A binder at this site on the DUF669 domain-containing protein from Listeriaceae has a mixed chemical problem to solve. Strands, loops and a stretch of helix place hydrophobic side chains beside charged and polar ones, and any polar group that loses its water on binding needs a new partner in return. Here we compare a series of nanobody variants against that surface. The structures are predictions, and every effect on binding is computed from them rather than measured.

Target sequence: MYNVDTTKGLNQRVEAGTYEVFINNMSEEALPSGKEFISVDILIRNDVQQPFQDRQFKERLWMKKDGTGYVLALLGSIKKAFGNEGEFNYPSFAEMREDFLRKPFQVKIDWATTKNEATGKEYTNLNFLEVNPTTLSALNHQFTAKQQPREPLNITDNDLPF

Starting nanobody: QVQLVETGGGLVQPGGSLRLSCTASGYLFRFLPMNWVRQAPGKGLEWLSGIEPFDGSTYYVDSVKGRFTISRDNAKNTLYLQMNSLQPDDTAVYFCARAQYMSEDLEDFDYWGQGTQVTVSS

Computed backbone of the complex, before any changes:
Amino acid sequence: MYNVDTTKGLNQRVEAGTYEVFINNMSEEALPSGKEFISVDILIRNDVQQPFQDRQFKERLWMKKDGTGYVLALLGSIKKAFGNEGEFNYPSFAEMREDFLRKPFQVKIDWATTKNEATGKEYTNLNFLEVNPTTLSALNHQFTAKQQPREPLNITDNDLPF
Amino acid sequence: QVQLVETGGGLVQPGGSLRLSCTASGYLFRFLPMNWVRQAPGKGLEWLSGIEPFDGSTYYVDSVKGRFTISRDNAKNTLYLQMNSLQPDDTAVYFCARAQYMSEDLEDFDYWGQGTQVTVSS
Repeated sequence: MYNVDTTKGLNQRVEAGTYEVFINNMSEEALPSGKEFISVDILIRNDVQQPFQDRQFKERLWMKKDGTGYVLALLGSIKKAFGNEGEFNYPSFAEMREDFLRKPFQVKIDWATTKNEATGKEYTNLNFLEVNPTTLSALNHQFTAKQQPREPLNITDNDLPF
Repeated sequence: QVQLVETGGGLVQPGGSLRLSCTASGYLFRFLPMNWVRQAPGKGLEWLSGIEPFDGSTYYVDSVKGRFTISRDNAKNTLYLQMNSLQPDDTAVYFCARAQYMSEDLEDFDYWGQGTQVTVSS
């Protein structure tokens, strides 16, 4: 007997909704064009009863056009959701990353499909509607091998005092 | 759903001024860069100006520098374009557009308003 389940198909993106999540990884990256961004891997925790447990989605925090720094607005909202107010300065990417990893928060998301008027191309983009404090501050998520972050050896050696 | 609605277009004499507005809804406006683009009659689309979220860094095409000023009010979810010293070749439909990152490349704009007509005529 064969079972076909439309919720298990190859195109299984997370549906619109409100989710309890945490940042599982952050990394500095660039497109082939050289446009720089921070990749933020947001994971839906499995220790809260919710749909799409263990699913991950990515958000990119882009370098400003003038090269003076990344747009960090999302991290500002997340830091506030941790219960912290004010301005926070980090001497390195590694120190900022450590302050955000594996701390729970809540997001409300949907997917917006839009059409570029110049080219006719259609886009389906993740759209953040809300960033809120978690309803469960203790993080008891059960990590799989795929979910363990890997640190680049060269970056880790250069960026940490250890 | 994302919505961008332009207002403020109209008929103006050469040398005059107009202020365009673009009201955004359906996303966290303050997180994303915003742009103004125009299309003159019989011409292609031309990027004019863009503004980063938060620190408000602004960018302009050379032909409008010093005459046009882009600004944003994140509390009102509104983008503005102040246009001074208007000339007949500024006649166009003016669009606001959203991007995931600041770019002058129109391919990178993922949502557009429906546009507002500006006509500069004596």

Numbering runs sequentially along each chain and follows no antibody scheme. Every substitution is made in the binder, on the best design so far, which we call the reference. The starting nanobody is the first reference, and it cannot be placed on the target with confidence.

Is binding better after L28M, in CDR1, or not?

Prediction: Not better; about the same. Methionine replaces a branched hydrophobic side chain with a more flexible one, but the binder's placement stays uncertain, so there are no dependable contacts to compare. We keep L28.

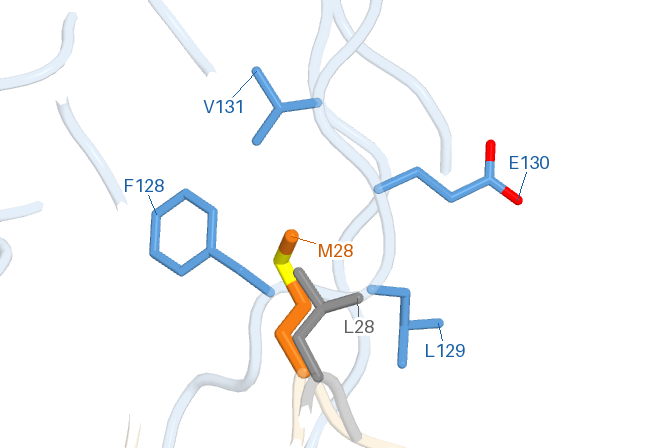
L28M with the old side chain in gray, the new one in orange, and target F128, L129, E130 and V131 in blue. In every panel, a dashed line is a polar contact in that particular model; the description keeps to bonds found in a majority of the models.

Does binding survive E52W, in CDR2, intact?

Prediction: No, it weakens. Tryptophan removes a negative charge and adds a bulky ring. Either change could matter, but neither version has a reliable position on the target from which to judge. The reference stands.

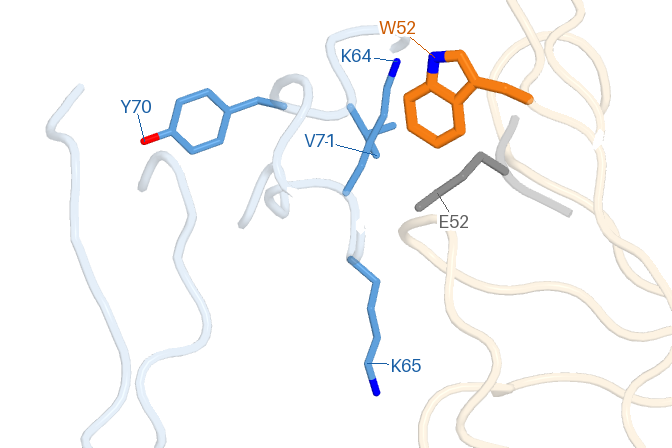
E52W beside target K64, K65, Y70 and V71.

Does Q100M, in CDR3, strengthen the binder's hold on the target?

Prediction: No, binding gets weaker. Methionine is about as long as glutamine but lacks its hydrogen-bonding amide. With the complex still unsettled, contacts cannot explain the decline, and Q100 stays.

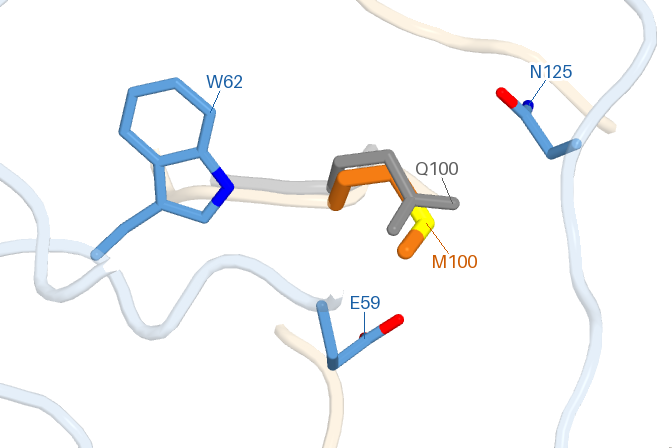
Q100M with target E59, W62 and N125.

Might the F54E variant, altered in CDR2, bind the target more poorly?

Prediction: No; it should bind far better. The binder now takes a well-defined position, with its E54 lying against target L72 and A73 and hydrogen bonding to the backbone of A73. Here a target loop runs into a helix. The start of a helix typically exposes backbone NH groups, which a carboxylate can satisfy and a phenyl ring cannot, and that is a plausible source of the gain. F54E joins the reference.

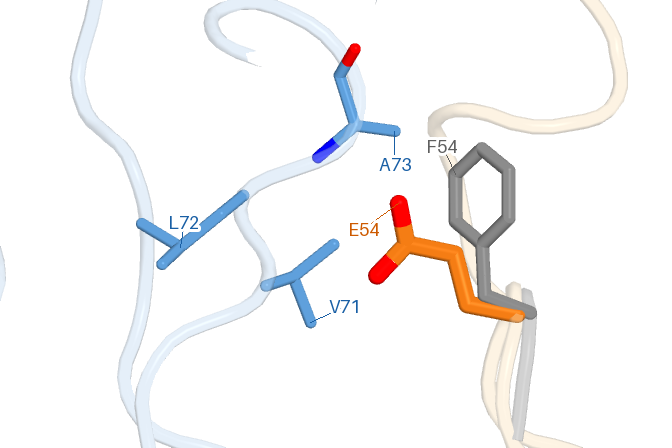
F54E beside target V71, L72 and A73.

What is the expected binding outcome of L106G, in CDR3?

Prediction: Probably greatly diminished binding. Binder L106 hydrogen bonds through its backbone to target N116 and rests its side chain on target A118. Glycine keeps the hydrogen bond but gives up the packing. The lost hydrophobic contact, perhaps together with a floppier loop, is the likely cost. We keep leucine.

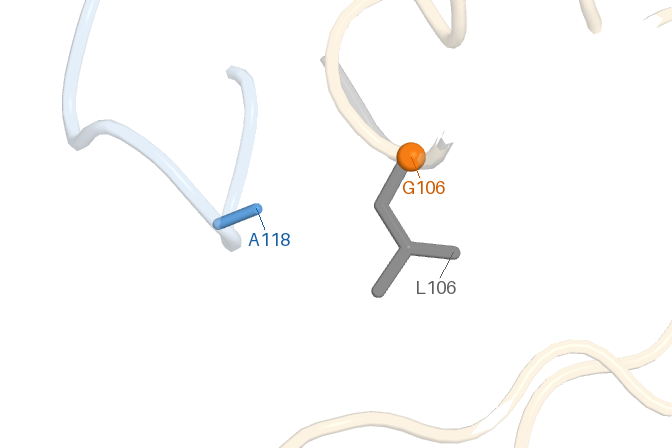
L106G next to target A118.

Is binding better after D108L, also in CDR3, or not?

Prediction: Not better; essentially unchanged. Binder D108 only grazes target N116, whereas leucine packs against P161 and F162 at the end of the target chain. Binder Q100 also reaches target F162, and the backbone of binder G26 gains a hydrogen bond to target N127. Meanwhile, binder Y27 loses its packing on target N127, and binder E104 its salt bridge with target K65. Gains and losses may simply cancel, and D108 stays.

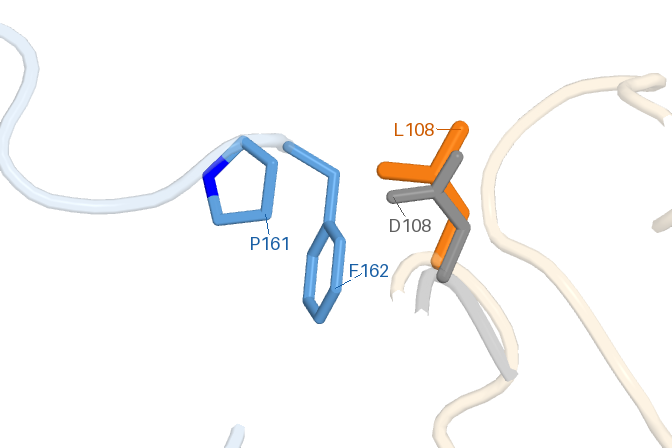
D108L with target P161 and F162.

Does binding survive R30E, in CDR1, intact?

Prediction: Yes, more or less intact. Binder R30 hydrogen bonds to S77 in the target helix, while glutamate merely brushes target A73. Since both losing that bond and reversing the charge make little difference, this side chain seems to contribute little. The reference keeps arginine.

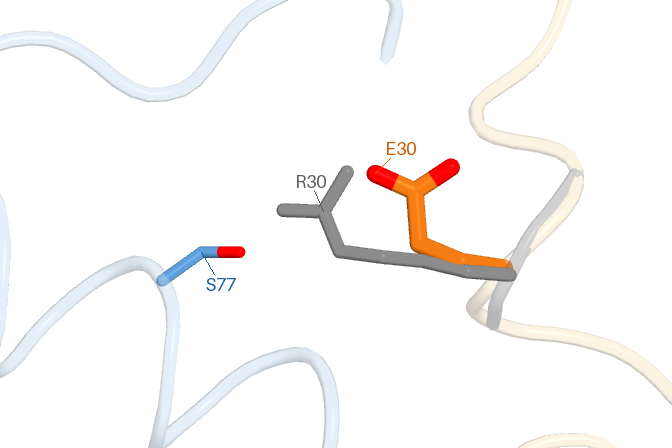
R30E near target S77.

Does E54M strengthen the binder's hold on the target?

Prediction: No, binding gets much weaker. Methionine still lies against target A73, but the hydrogen bond to that residue's backbone is gone, as is the packing on target L72. Methionine has roughly the reach of glutamate, so its result, alongside that of phenylalanine, suggests that the polar tip is what counts here. E54 stays.

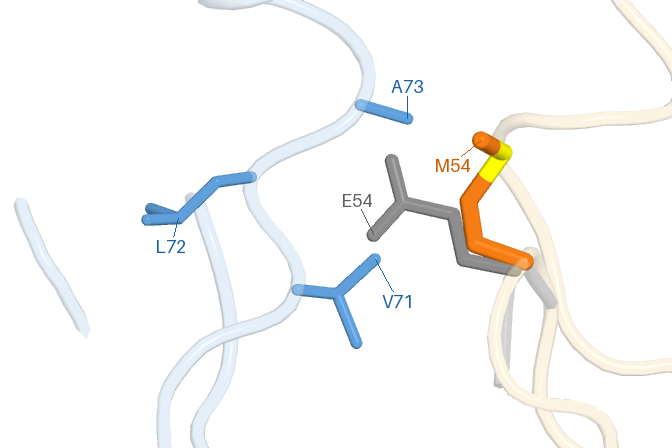
E54M beside target V71, L72 and A73.

Might the L28I variant bind the target more poorly?

Prediction: No; it should bind better. In the reference, binder L28 pairs backbone to backbone with F128 in a target strand and packs against target F128 and L129. Isoleucine preserves all this and extends the packing to target E130, while binder F31 gains contact with target F128. Isoleucine branches close to the backbone and favors extended conformations, which may suit strand pairing. The earlier methionine is a poor comparison, since that binder has no settled placement. L28I is carried forward alongside F54E.

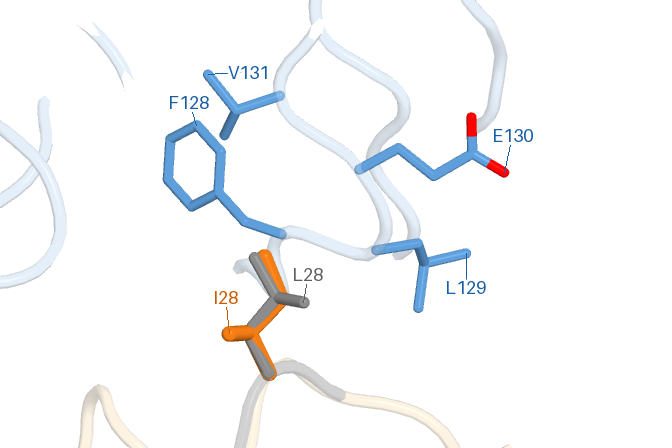
L28I with target F128, L129, E130 and V131.

What is the expected binding outcome of E54D?

Prediction: Probably unchanged binding. Binder E54 now packs along target V71, L72 and A73 and hydrogen bonds to the backbones of L72 and A73. The shorter aspartate makes only glancing contact with target K64, V71 and L72, and binder E107 comes away from target T119. The contacts alone do not explain why this is tolerated. Perhaps negative charge near the helix start matters more than the exact bonds, which would fit both acids outperforming phenylalanine and methionine. We keep E54.

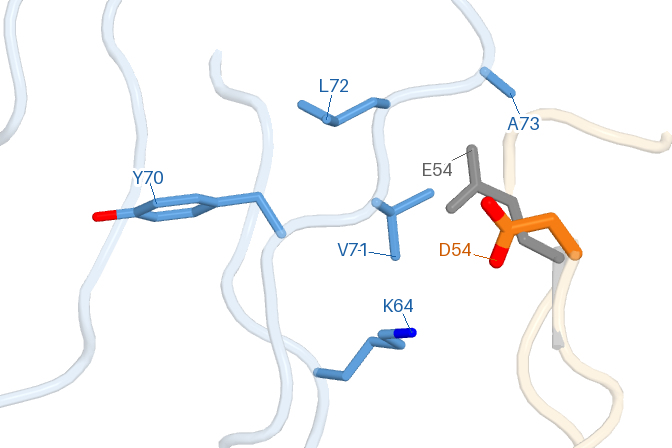
E54D among target K64, Y70, V71, L72 and A73.

Is binding better after Y59W, in CDR2, or not?

Prediction: Not better; much the same. Binder Y59 leans on target K65, and tryptophan does likewise while also reaching target D66. Either ring can cover the hydrocarbon part of a lysine, and the extra surface apparently adds little. Tyrosine stays.

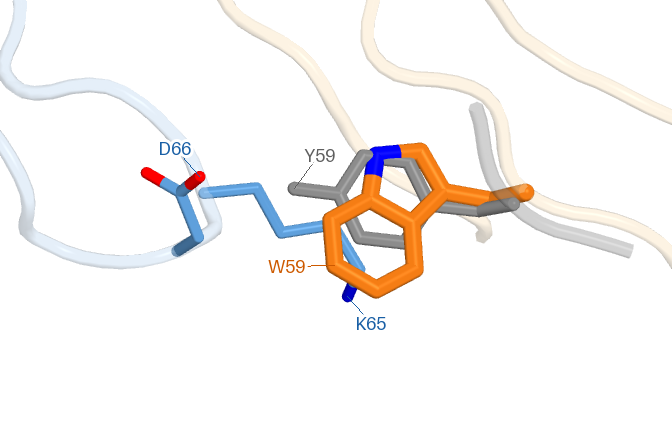
Y59W beside target K65 and D66.

Does binding survive E52D intact?

Prediction: No, it weakens. Binder E52 packs against target K64 and hydrogen bonds to the backbone of target K65. Aspartate loses that bond and only skims target K64 and V71. A new salt bridge between binder E54 and target K64 does not make up the difference. Because the charge is unchanged, reach appears to matter at position 52, and glutamate stays.

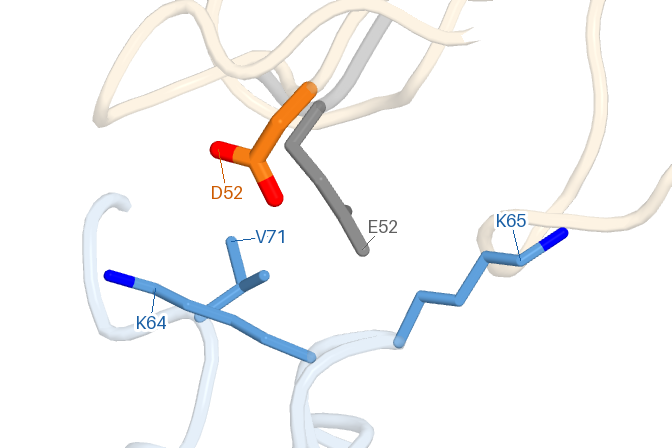
E52D with target K64, K65 and V71.

Does E52N strengthen the binder's hold on the target?

Prediction: No, binding gets far weaker. Where glutamate engages target K64 and K65, asparagine leaves the binder without any trustworthy placement. It is about as short as aspartate and also neutral, so the larger drop suggests that charge matters beside these lysines, in addition to length. The earlier decline with tryptophan fits that reading. The reference is unchanged.

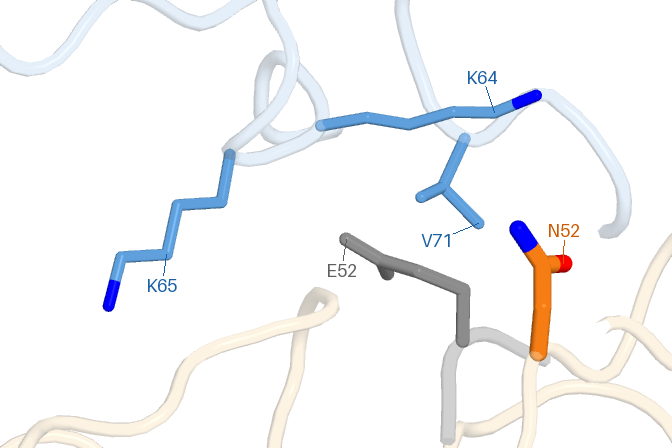
E52N with target K64, K65 and V71.

Might the F31M variant, altered in CDR1, bind the target more poorly?

Prediction: Yes, poorer binding is expected. The ring of binder F31 spans A73, L74 and S77 in the target helix and F128 in a target strand. Methionine holds on to only A73 and L74. It is hydrophobic too, but seems to lack the breadth needed to cover this patch. We keep F31.

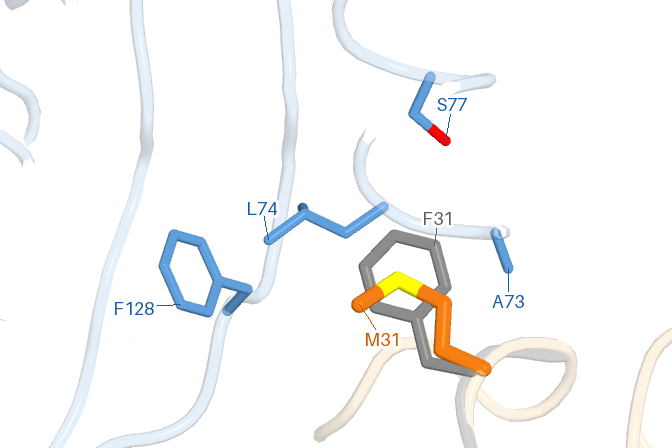
F31M among target A73, L74, S77 and F128.

What is the expected binding outcome of L32H, in CDR1?

Prediction: Probably improved binding. Neither leucine nor histidine makes a lasting contact with the target, and the differences appear elsewhere. Binder framework residue V2 now packs against target A112, while binder Y111 gains a hydrogen bond to the backbone of target A112 and packing on target N125. The effect is presumably indirect, perhaps through the way the binder's loops sit against each other. L32H enters the reference.

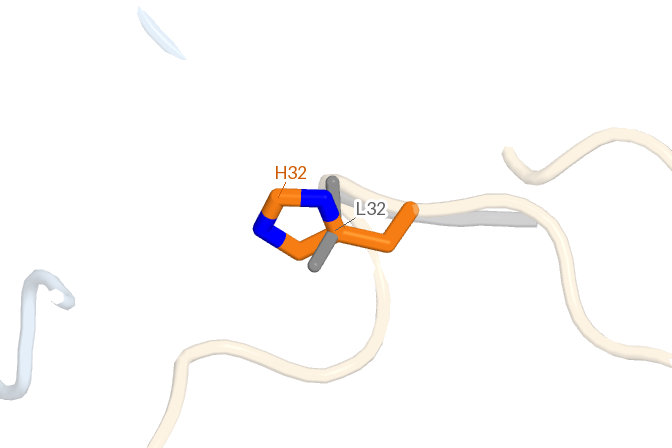
L32H, with no target residue near enough to be drawn.

Is binding better after D110S, in CDR3, or not?

Prediction: Not better; about level. Binder D110 lies against target Y123 and hydrogen bonds to target N125. Serine instead bonds through its backbone to target T114. Packing is also lost between binder Y111 and target N125, and between binder W112 and target N116. These polar strands appear to accept more than one arrangement of contacts. D110 stays.

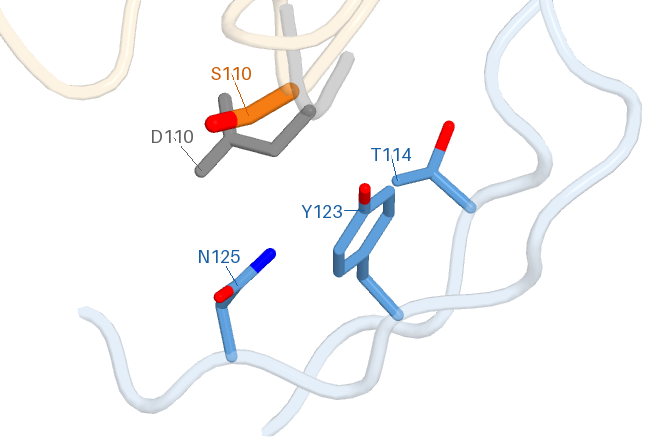
D110S beside target T114, Y123 and N125.

Does binding survive D110A intact?

Prediction: Yes, essentially intact. Alanine trades the aspartate's contacts for the same backbone hydrogen bond to target T114, so that bond needs no serine hydroxyl. Binder Y111 loses its bond to the backbone of target A112 and its packing on target N125. Both arrive with L32H, which cautions against crediting them alone for that gain. The reference again keeps D110.

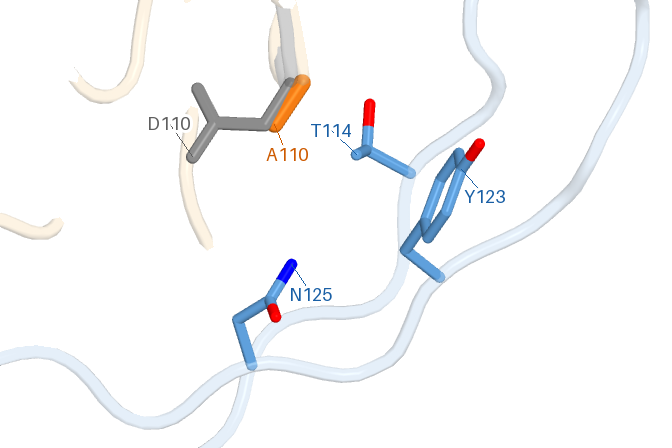
D110A beside target T114, Y123 and N125.

Does Q100P strengthen the binder's hold on the target?

Prediction: No, binding stays roughly where it is. Binder Q100 has only faint contact with target W62 and N125, and proline just brushes W62. Binder D110 loses its hydrogen bond to target N125, once more at little apparent cost. The glutamine amide thus seems dispensable here, leaving the earlier decline with methionine unexplained. Q100 stays.

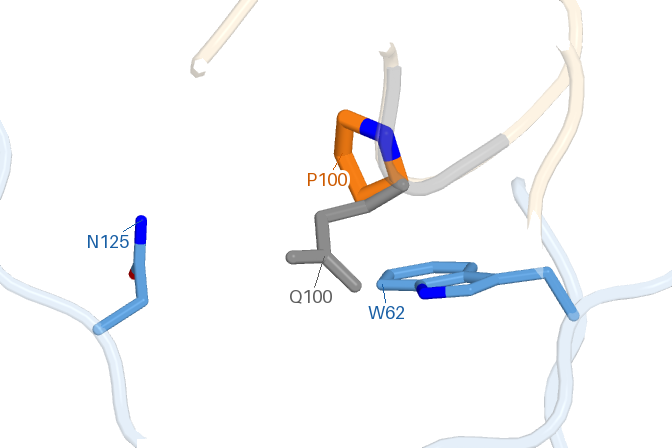
Q100P near target W62 and N125.

The best design in the series is L28I/L32H/F54E. Its interface is modelled with confidence, and it is predicted to bind far better than the starting nanobody.

Final sequence: QVQLVETGGGLVQPGGSLRLSCTASGYIFRFHPMNWVRQAPGKGLEWLSGIEPEDGSTYYVDSVKGRFTISRDNAKNTLYLQMNSLQPDDTAVYFCARAQYMSEDLEDFDYWGQGTQVTVSS

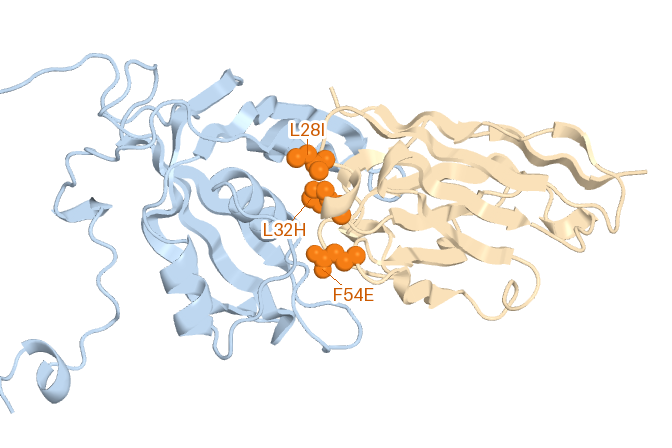
The whole final complex, with the target in pale blue, the binder in pale orange and the side chains of L28I/L32H/F54E as orange spheres.

What, then, does this target want from a binder? Above all, the predictions favor an acidic CDR2. Binder position 52 does best with glutamate, whose charge and reach appear to suit target K64 and the backbone of target K65. Position 54 takes either glutamate or aspartate, near the point where target V71 and L72 lead into the helix.

Hydrophobic contacts support these acids in the models. The favored binder residues are isoleucine at 28, along the target strand from F128 to E130, a broad aromatic ring at 31, against target A73 and L74, and leucine at 106, on target A118. Histidine is preferred to leucine at binder position 32, apparently for an indirect reason. Binder positions 30, 59, 108 and 110 tolerate the alternatives tried without any predicted gain, as position 100 tolerates proline.

The predictions argue against shortening or neutralizing binder E52, putting a hydrophobic side chain at 54, replacing the ring at 31 with methionine, or stripping position 106 to glycine.